User: The target is FAD assembly factor SdhE from Gammaproteobacteria: MLDNQEKARLAWHCRRGMLELDLILQRFLEKHLDLISKEELDAFNNLLSCTDPELFAWLMGHDEPQENELKKIVAIIRSSN
The starting nanobody, numbered sequentially along the chain, is: DVQLVESGGGLVQPGGSLRLSCAASGRTSGIRVMGWFRQAPGKEREFVVAIDRDGLTGDAVSLEGRFTISRDNAKNTVYLQINSLRPEDTAVYYCASGTSGPNGEIEEGRGIDYWGQGTLVTVSS

Predicted structure:
Amino acid sequence: MLDNQEKARLAWHCRRGMLELDLILQRFLEKHLDLISKEELDAFNNLLSCTDPELFAWLMGHDEPQENELKKIVAIIRSSN
Amino acid sequence: DVQLVESGGGLVQPGGSLRLSCAASGRTSGIRVMGWFRQAPGKEREFVVAIDRDGLTGDAVSLEGRFTISRDNAKNTVYLQINSLRPEDTAVYYCASGTSGPNGEIEEGRGIDYWGQGTLVTVSS
């Protein structure tokens, strides 16, 4: 389970400056962060290092990432919305 | 334009604490993030901590949580609390502000529109 400092750092990195993307990521954090596995957390951190156009396209359902771990975490984020 | 004025730097002993202030003036309504960077002699400027418009904060993990930011919105001022000071914390500390972009890019110094002149913190050895 993540401590409050770790949660705060994740929330900080989820703020991208795009309203729709920020809302999608915020809802995911609210619903799933306490239940997230280590593997899913690692994939999420990798996802957050991708560009905002990629994130927007993937999380809005316009495209798919190539890596399986990214496909899995993107699907979970989409299901939270 | 935005002007950023730091204060509170000085000489401190190892293990001590110090509080820096950064007051923003001018066209401050567009500020989305304010934060602190530092530059030690002979090194590149590095991210320390920042706070965004919604109150979320991010810090450099390498600094082990010793640096805390807070904000007084009425004064357009952010504060940097530095605890458990070490000689390697000796640096010029710069206030920075930005108006757009993802929070992660702020850590890399991107999306920063204005910089203060800096305030020197010296930790004696």

Expert: All structures and outcomes here come from computational prediction, not measurement.

User: In the first round, how does predicted affinity respond to N to Y at binder position 103?

Expert: Predicted affinity holds steady, so the starting design remains the reference. Like asparagine, this CDR3 tyrosine packs on target W12 and R15 and keeps a main-chain hydrogen bond with R15. Binder L56 gains contact with W12, but binder D52 loses it and D54 lets go of R15, so the effects may cancel.

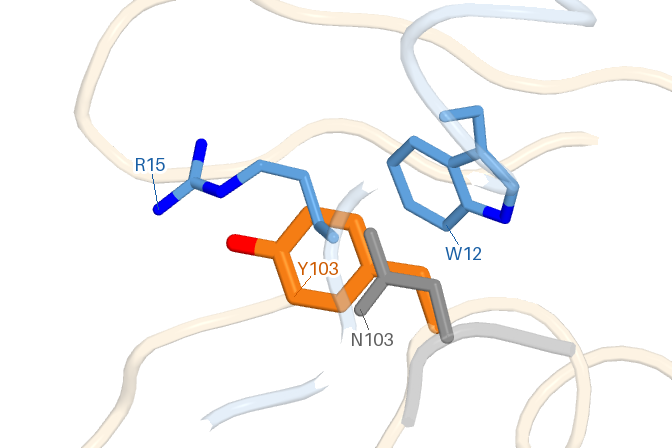
N to Y at position 103 beside target W12 and R15, with the old side chain gray, the new one orange and target residues blue. The close-ups each come from a single predicted structure, whose polar contacts are dashed; the text follows the consensus of the predictions, so the two can differ.

User: Summarise what G to R at position 58 means for binding.

Expert: Predicted binding is essentially unaltered. This CDR2 glycine only grazes target W12, while arginine packs on both W12 and R9. However, it puts a positive charge near R9, which loses its salt bridge with binder D59 and its contact with V61.

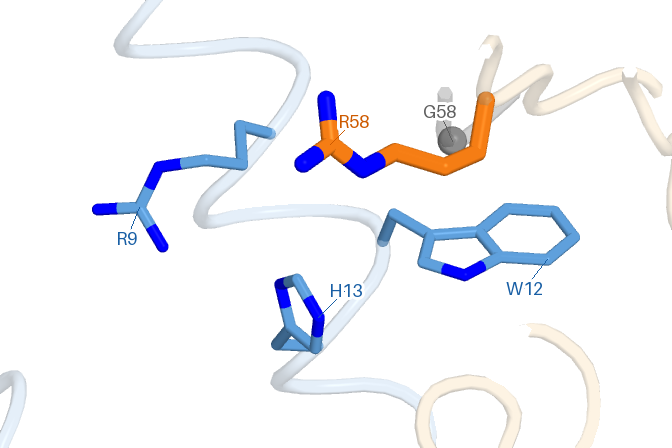
G to R at position 58, with target R9, W12 and H13.

User: Suppose someone swaps in D to N at position 54. Is that an upgrade?

Expert: No, a predicted downgrade. This CDR2 aspartate packs on target R15 and forms a salt bridge with it, whereas neutral asparagine hardly reaches it. Binder D52 also loses its salt bridge to R15, and the double loss may explain the drop.

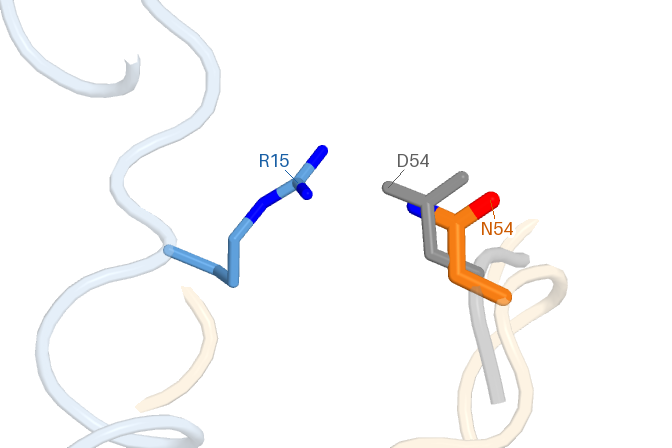
D to N at position 54, with target R15.

User: Would N to S at position 103 count as affinity-maturing?

Expert: No, it erodes predicted affinity. Serine keeps the main-chain bond with target R15 and still touches W12, but loses the hydrogen bond to the W12 backbone and the packing on R15. It is probably too short to cover both residues.

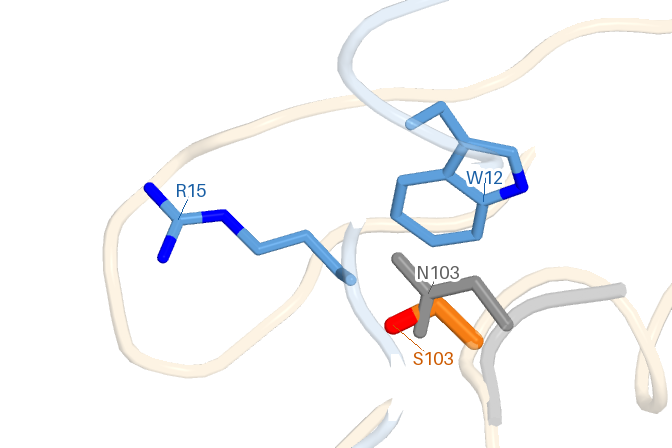
S replacing N at position 103, with target W12 and R15.

User: Quick check on G to L at position 58: gain, loss or wash?

Expert: A predicted wash. Leucine adds packing on target R9 and W12, and binder E107 gains a salt bridge with R9. In exchange, binder D59 and V61 lose their hold on R9, and E107 its hydrogen bond to W12.

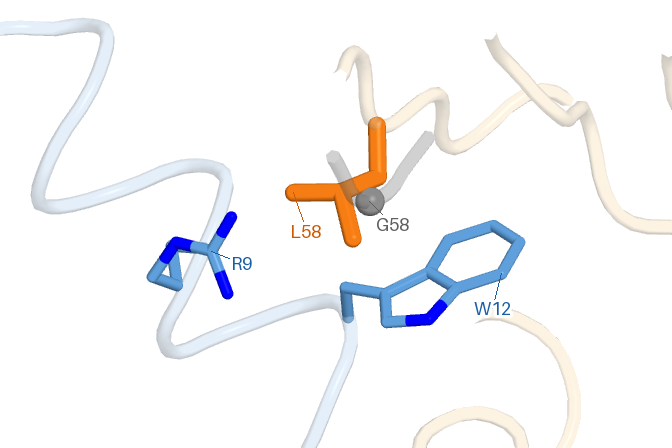
G to L at position 58, with target R9 and W12.

User: Describe the effect of G to I at position 58.

Expert: Predicted affinity rises, and this becomes the reference. Isoleucine also packs on target R9 and W12, and binder V61 again loses R9. This time, though, binder D59 keeps its salt bridge and adds a backbone hydrogen bond to R9, while L56 and N103 gain contacts with W12. The branched shape seems to fill the space without displacing D59.

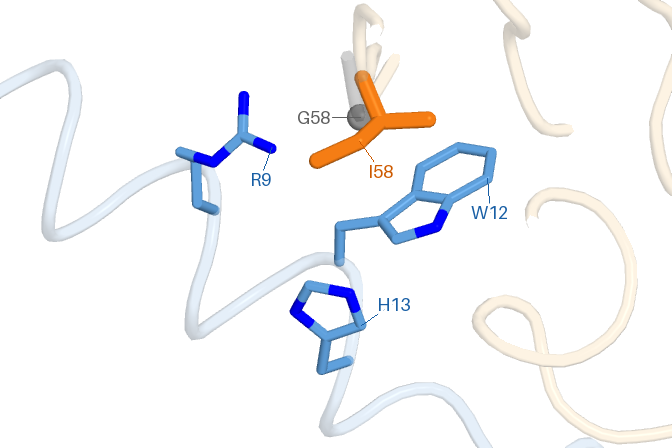
G to I at position 58, with target R9, W12 and H13.

User: With I58 carried forward, what does N to H at position 103 do to binding?

Expert: Modelled binding stays about the same. Histidine gives up the side-chain hydrogen bond to the backbone of target W12, but keeps its own main-chain bonds and the packing on W12 and R15. That suggests the lost bond is dispensable.

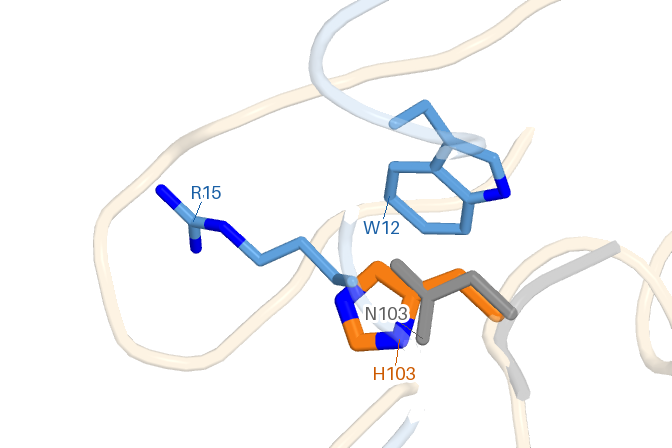
N to H at position 103, with target W12 and R15.

User: Would swapping G to R at position 104 be an upgrade?

Expert: No, the prediction is a downgrade. This CDR3 glycine only brushes target W12 and H13. Arginine packs on H13 and hydrogen-bonds to it, but brings its charge near target R16. Repulsion could contribute, as could losing glycine's backbone freedom.

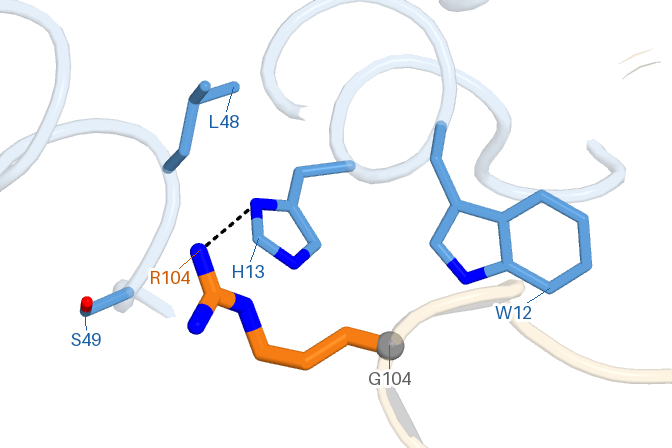
G to R at position 104, with target W12, H13, L48 and S49.

User: Does S to E at position 100 mature affinity?

Expert: No, predicted affinity stays flat. Neither residue makes lasting contact with the target from this CDR3 position, so the added charge apparently finds no partner.

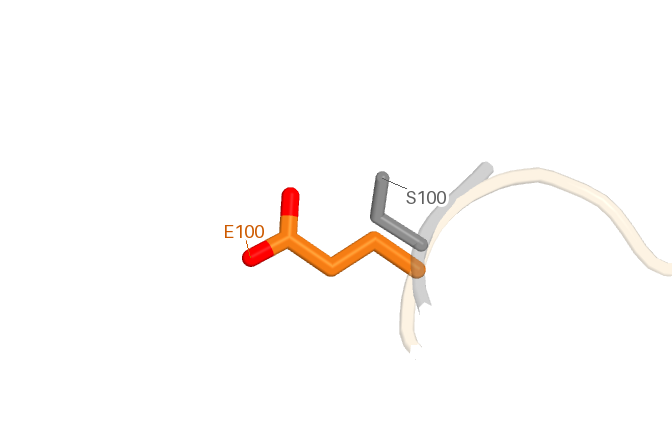
S to E at position 100, with no target residue close enough to draw.

User: V to I at position 33: gain, loss or wash?

Expert: A wash in the prediction. This CDR1 valine only skims target W12. The slightly larger isoleucine packs against it, but evidently adds too little to matter.

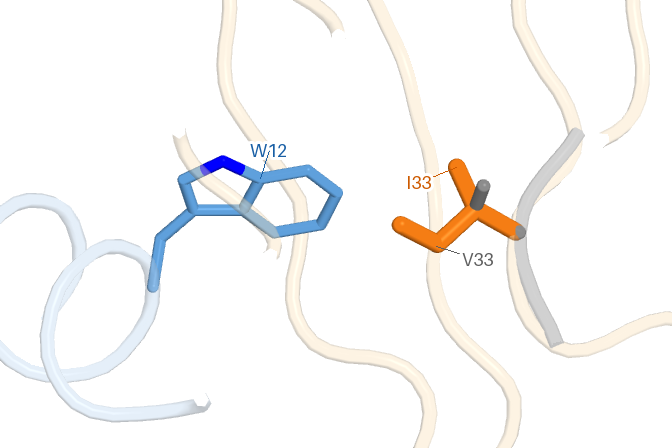
V to I at position 33, with target W12.

User: How does affinity respond to V to W at position 33?

Expert: Predicted affinity falls sharply. No reliable bound arrangement emerges, so there are no new contacts to compare. Since valine and isoleucine both fit beside target W12, tryptophan is probably too bulky.

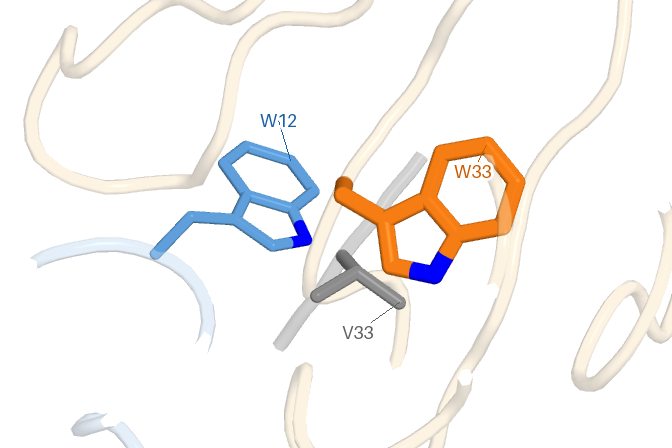
V to W at position 33, with target W12.

User: Sum up the consequence of I to D at position 58.

Expert: Reduced predicted binding. Aspartate forms a salt bridge with target R9 and still touches W12, but loses isoleucine's packing on R9. Binder N103 and E107 also drop hydrogen bonds to target W12 and H13, respectively. A well-fitting nonpolar group seems worth more here than a charge pair.

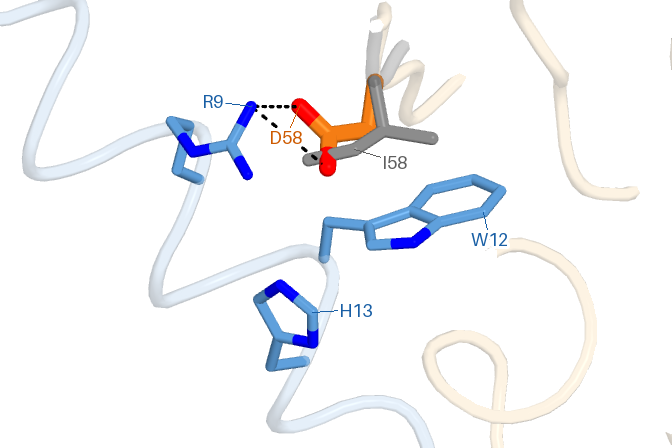
I to D at position 58, with target R9, W12 and H13.

User: Suppose we take G to S at position 104. An upgrade?

Expert: No, an expected downgrade. Serine brushes target W12 and H13 just as glycine does, so contacts don't explain it. With both arginine and serine faring worse, the loop may need a backbone shape that glycine adopts most easily.

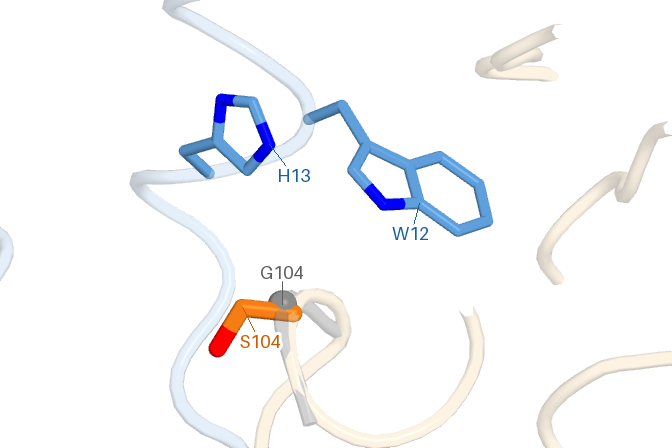
G to S at position 104, with target W12 and H13.

User: Is N to W at position 103 an affinity-maturing change?

Expert: No, it severely erodes predicted affinity. Asparagine nestles against target W12 and R15, but with tryptophan the complex cannot be modelled with confidence. Histidine and tyrosine are tolerated, so the likely problem is the broad double ring rather than aromatic character.

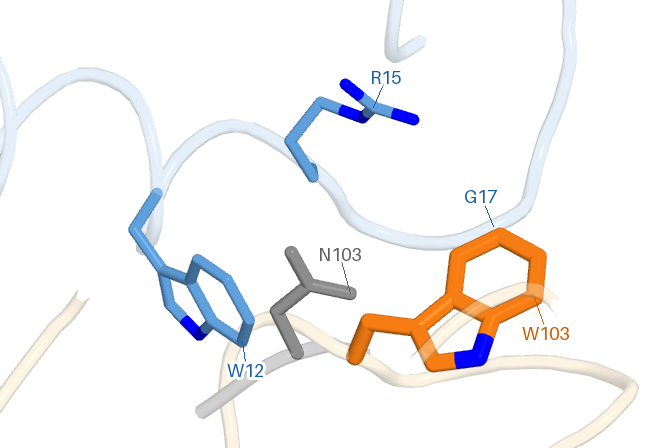
N to W at position 103, with target W12, R15 and G17.

User: And D to V at binder position 52: gain, loss or wash?

Expert: A large predicted loss. This CDR2 aspartate packs on target W12 and forms a salt bridge with R15, while valine yields no dependable binding mode. The charge may matter, or the branched side chain may disturb the loop; this round cannot separate the two.

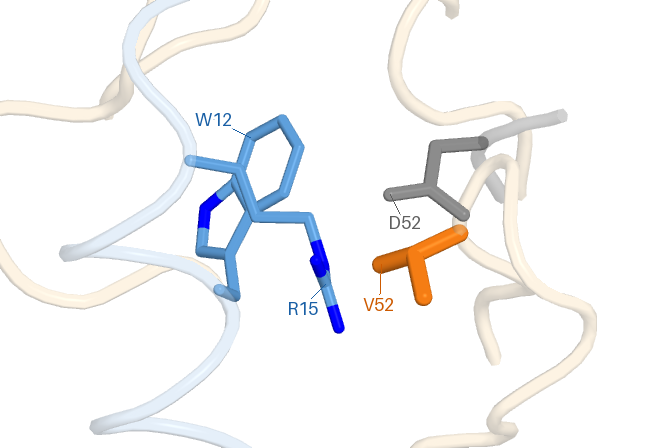
D to V at binder position 52, with target W12 and R15.

User: What happens to affinity with D to G at position 54?

Expert: Predicted affinity holds roughly level, although glycine gives up both the packing and the salt bridge with target R15. That bridge therefore seems dispensable. Unlike asparagine, tried on the earlier reference, glycine leaves binder D52's bridge intact, which may account for the difference.

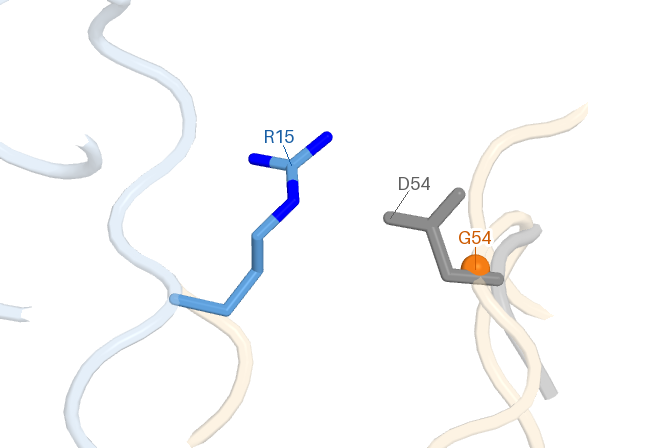
D to G at position 54, with target R15.

User: Summarise P to Y at position 102.

Expert: Modelled binding is reduced. Both side chains pack on target R16, and tyrosine even adds a hydrogen bond to it, so contacts don't account for the drop. Proline's rigidity may help shape CDR3.

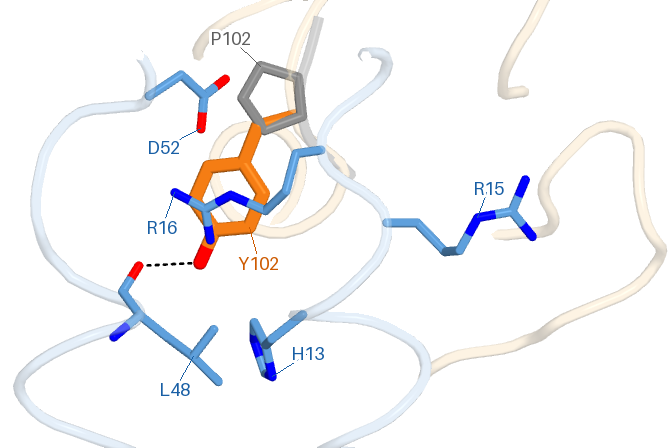
P to Y at position 102, with target H13, R15, R16, L48 and D52.

User: If someone swaps in G to M at position 98, is that an upgrade?

Expert: Yes, a predicted upgrade, and it becomes the reference. Neither residue at this CDR3 position stays in contact with the target, and binder N103 actually loses its hydrogen bonds to target W12. Contacts don't explain the gain; methionine might support the loop from within the nanobody.

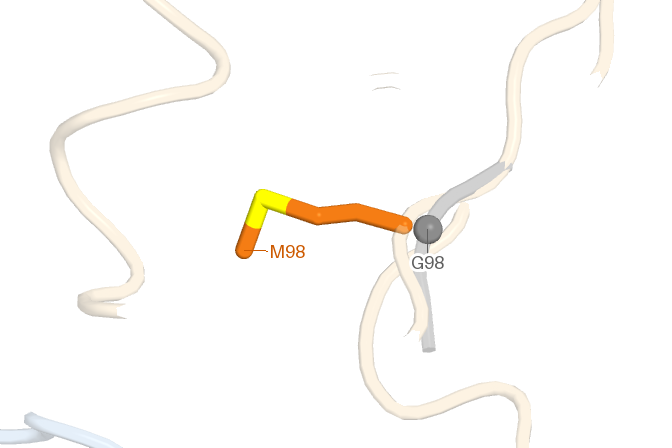
G to M at position 98, with no target residue close enough to draw.

User: Which design comes out best overall?

Expert: The one combining G to I at position 58 with G to M at position 98. Its predicted binding is far better than the starting design's, with moderate confidence in the interface.

Its sequence is: DVQLVESGGGLVQPGGSLRLSCAASGRTSGIRVMGWFRQAPGKEREFVVAIDRDGLTIDAVSLEGRFTISRDNAKNTVYLQINSLRPEDTAVYYCASMTSGPNGEIEEGRGIDYWGQGTLVTVSS

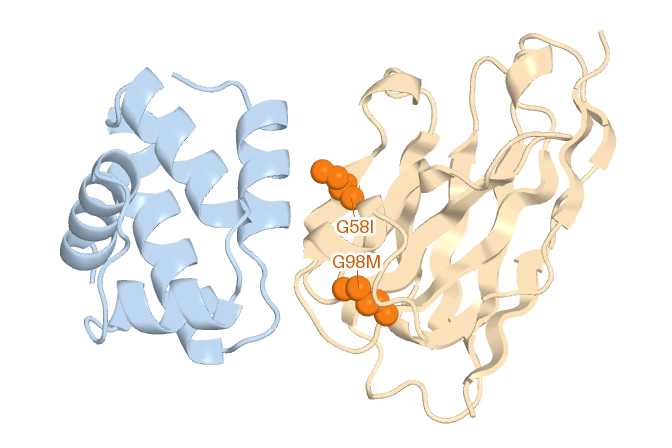
The final complex, with the target pale blue, the binder pale orange and the changed side chains as orange spheres.

User: What does this target want from a binder?

Expert: The predictions favor surrounding target W12 with modest side chains, here binder V33, A50, D52, L56, I58 and N103. Position 58 does best with isoleucine, which also packs on target R9 while binder D59 pairs with that charge. Binder E107 hydrogen-bonds to target W12 and H13.

Near target R15, they favor keeping binder D52, although its salt bridge is absent from the final model. Position 54 accepts aspartate or glycine, and position 103 accepts asparagine, histidine or tyrosine, each covering W12 and R15. In CDR3, they favor P102 against target R16, glycine at 104 and methionine at 98, possibly for loop shape.

They argue most strongly against tryptophan at binder positions 33 or 103 and valine at 52, and also against asparagine at 54, aspartate at 58 and serine at 103. An extra hydrogen bond or salt bridge does not by itself promise better predicted binding.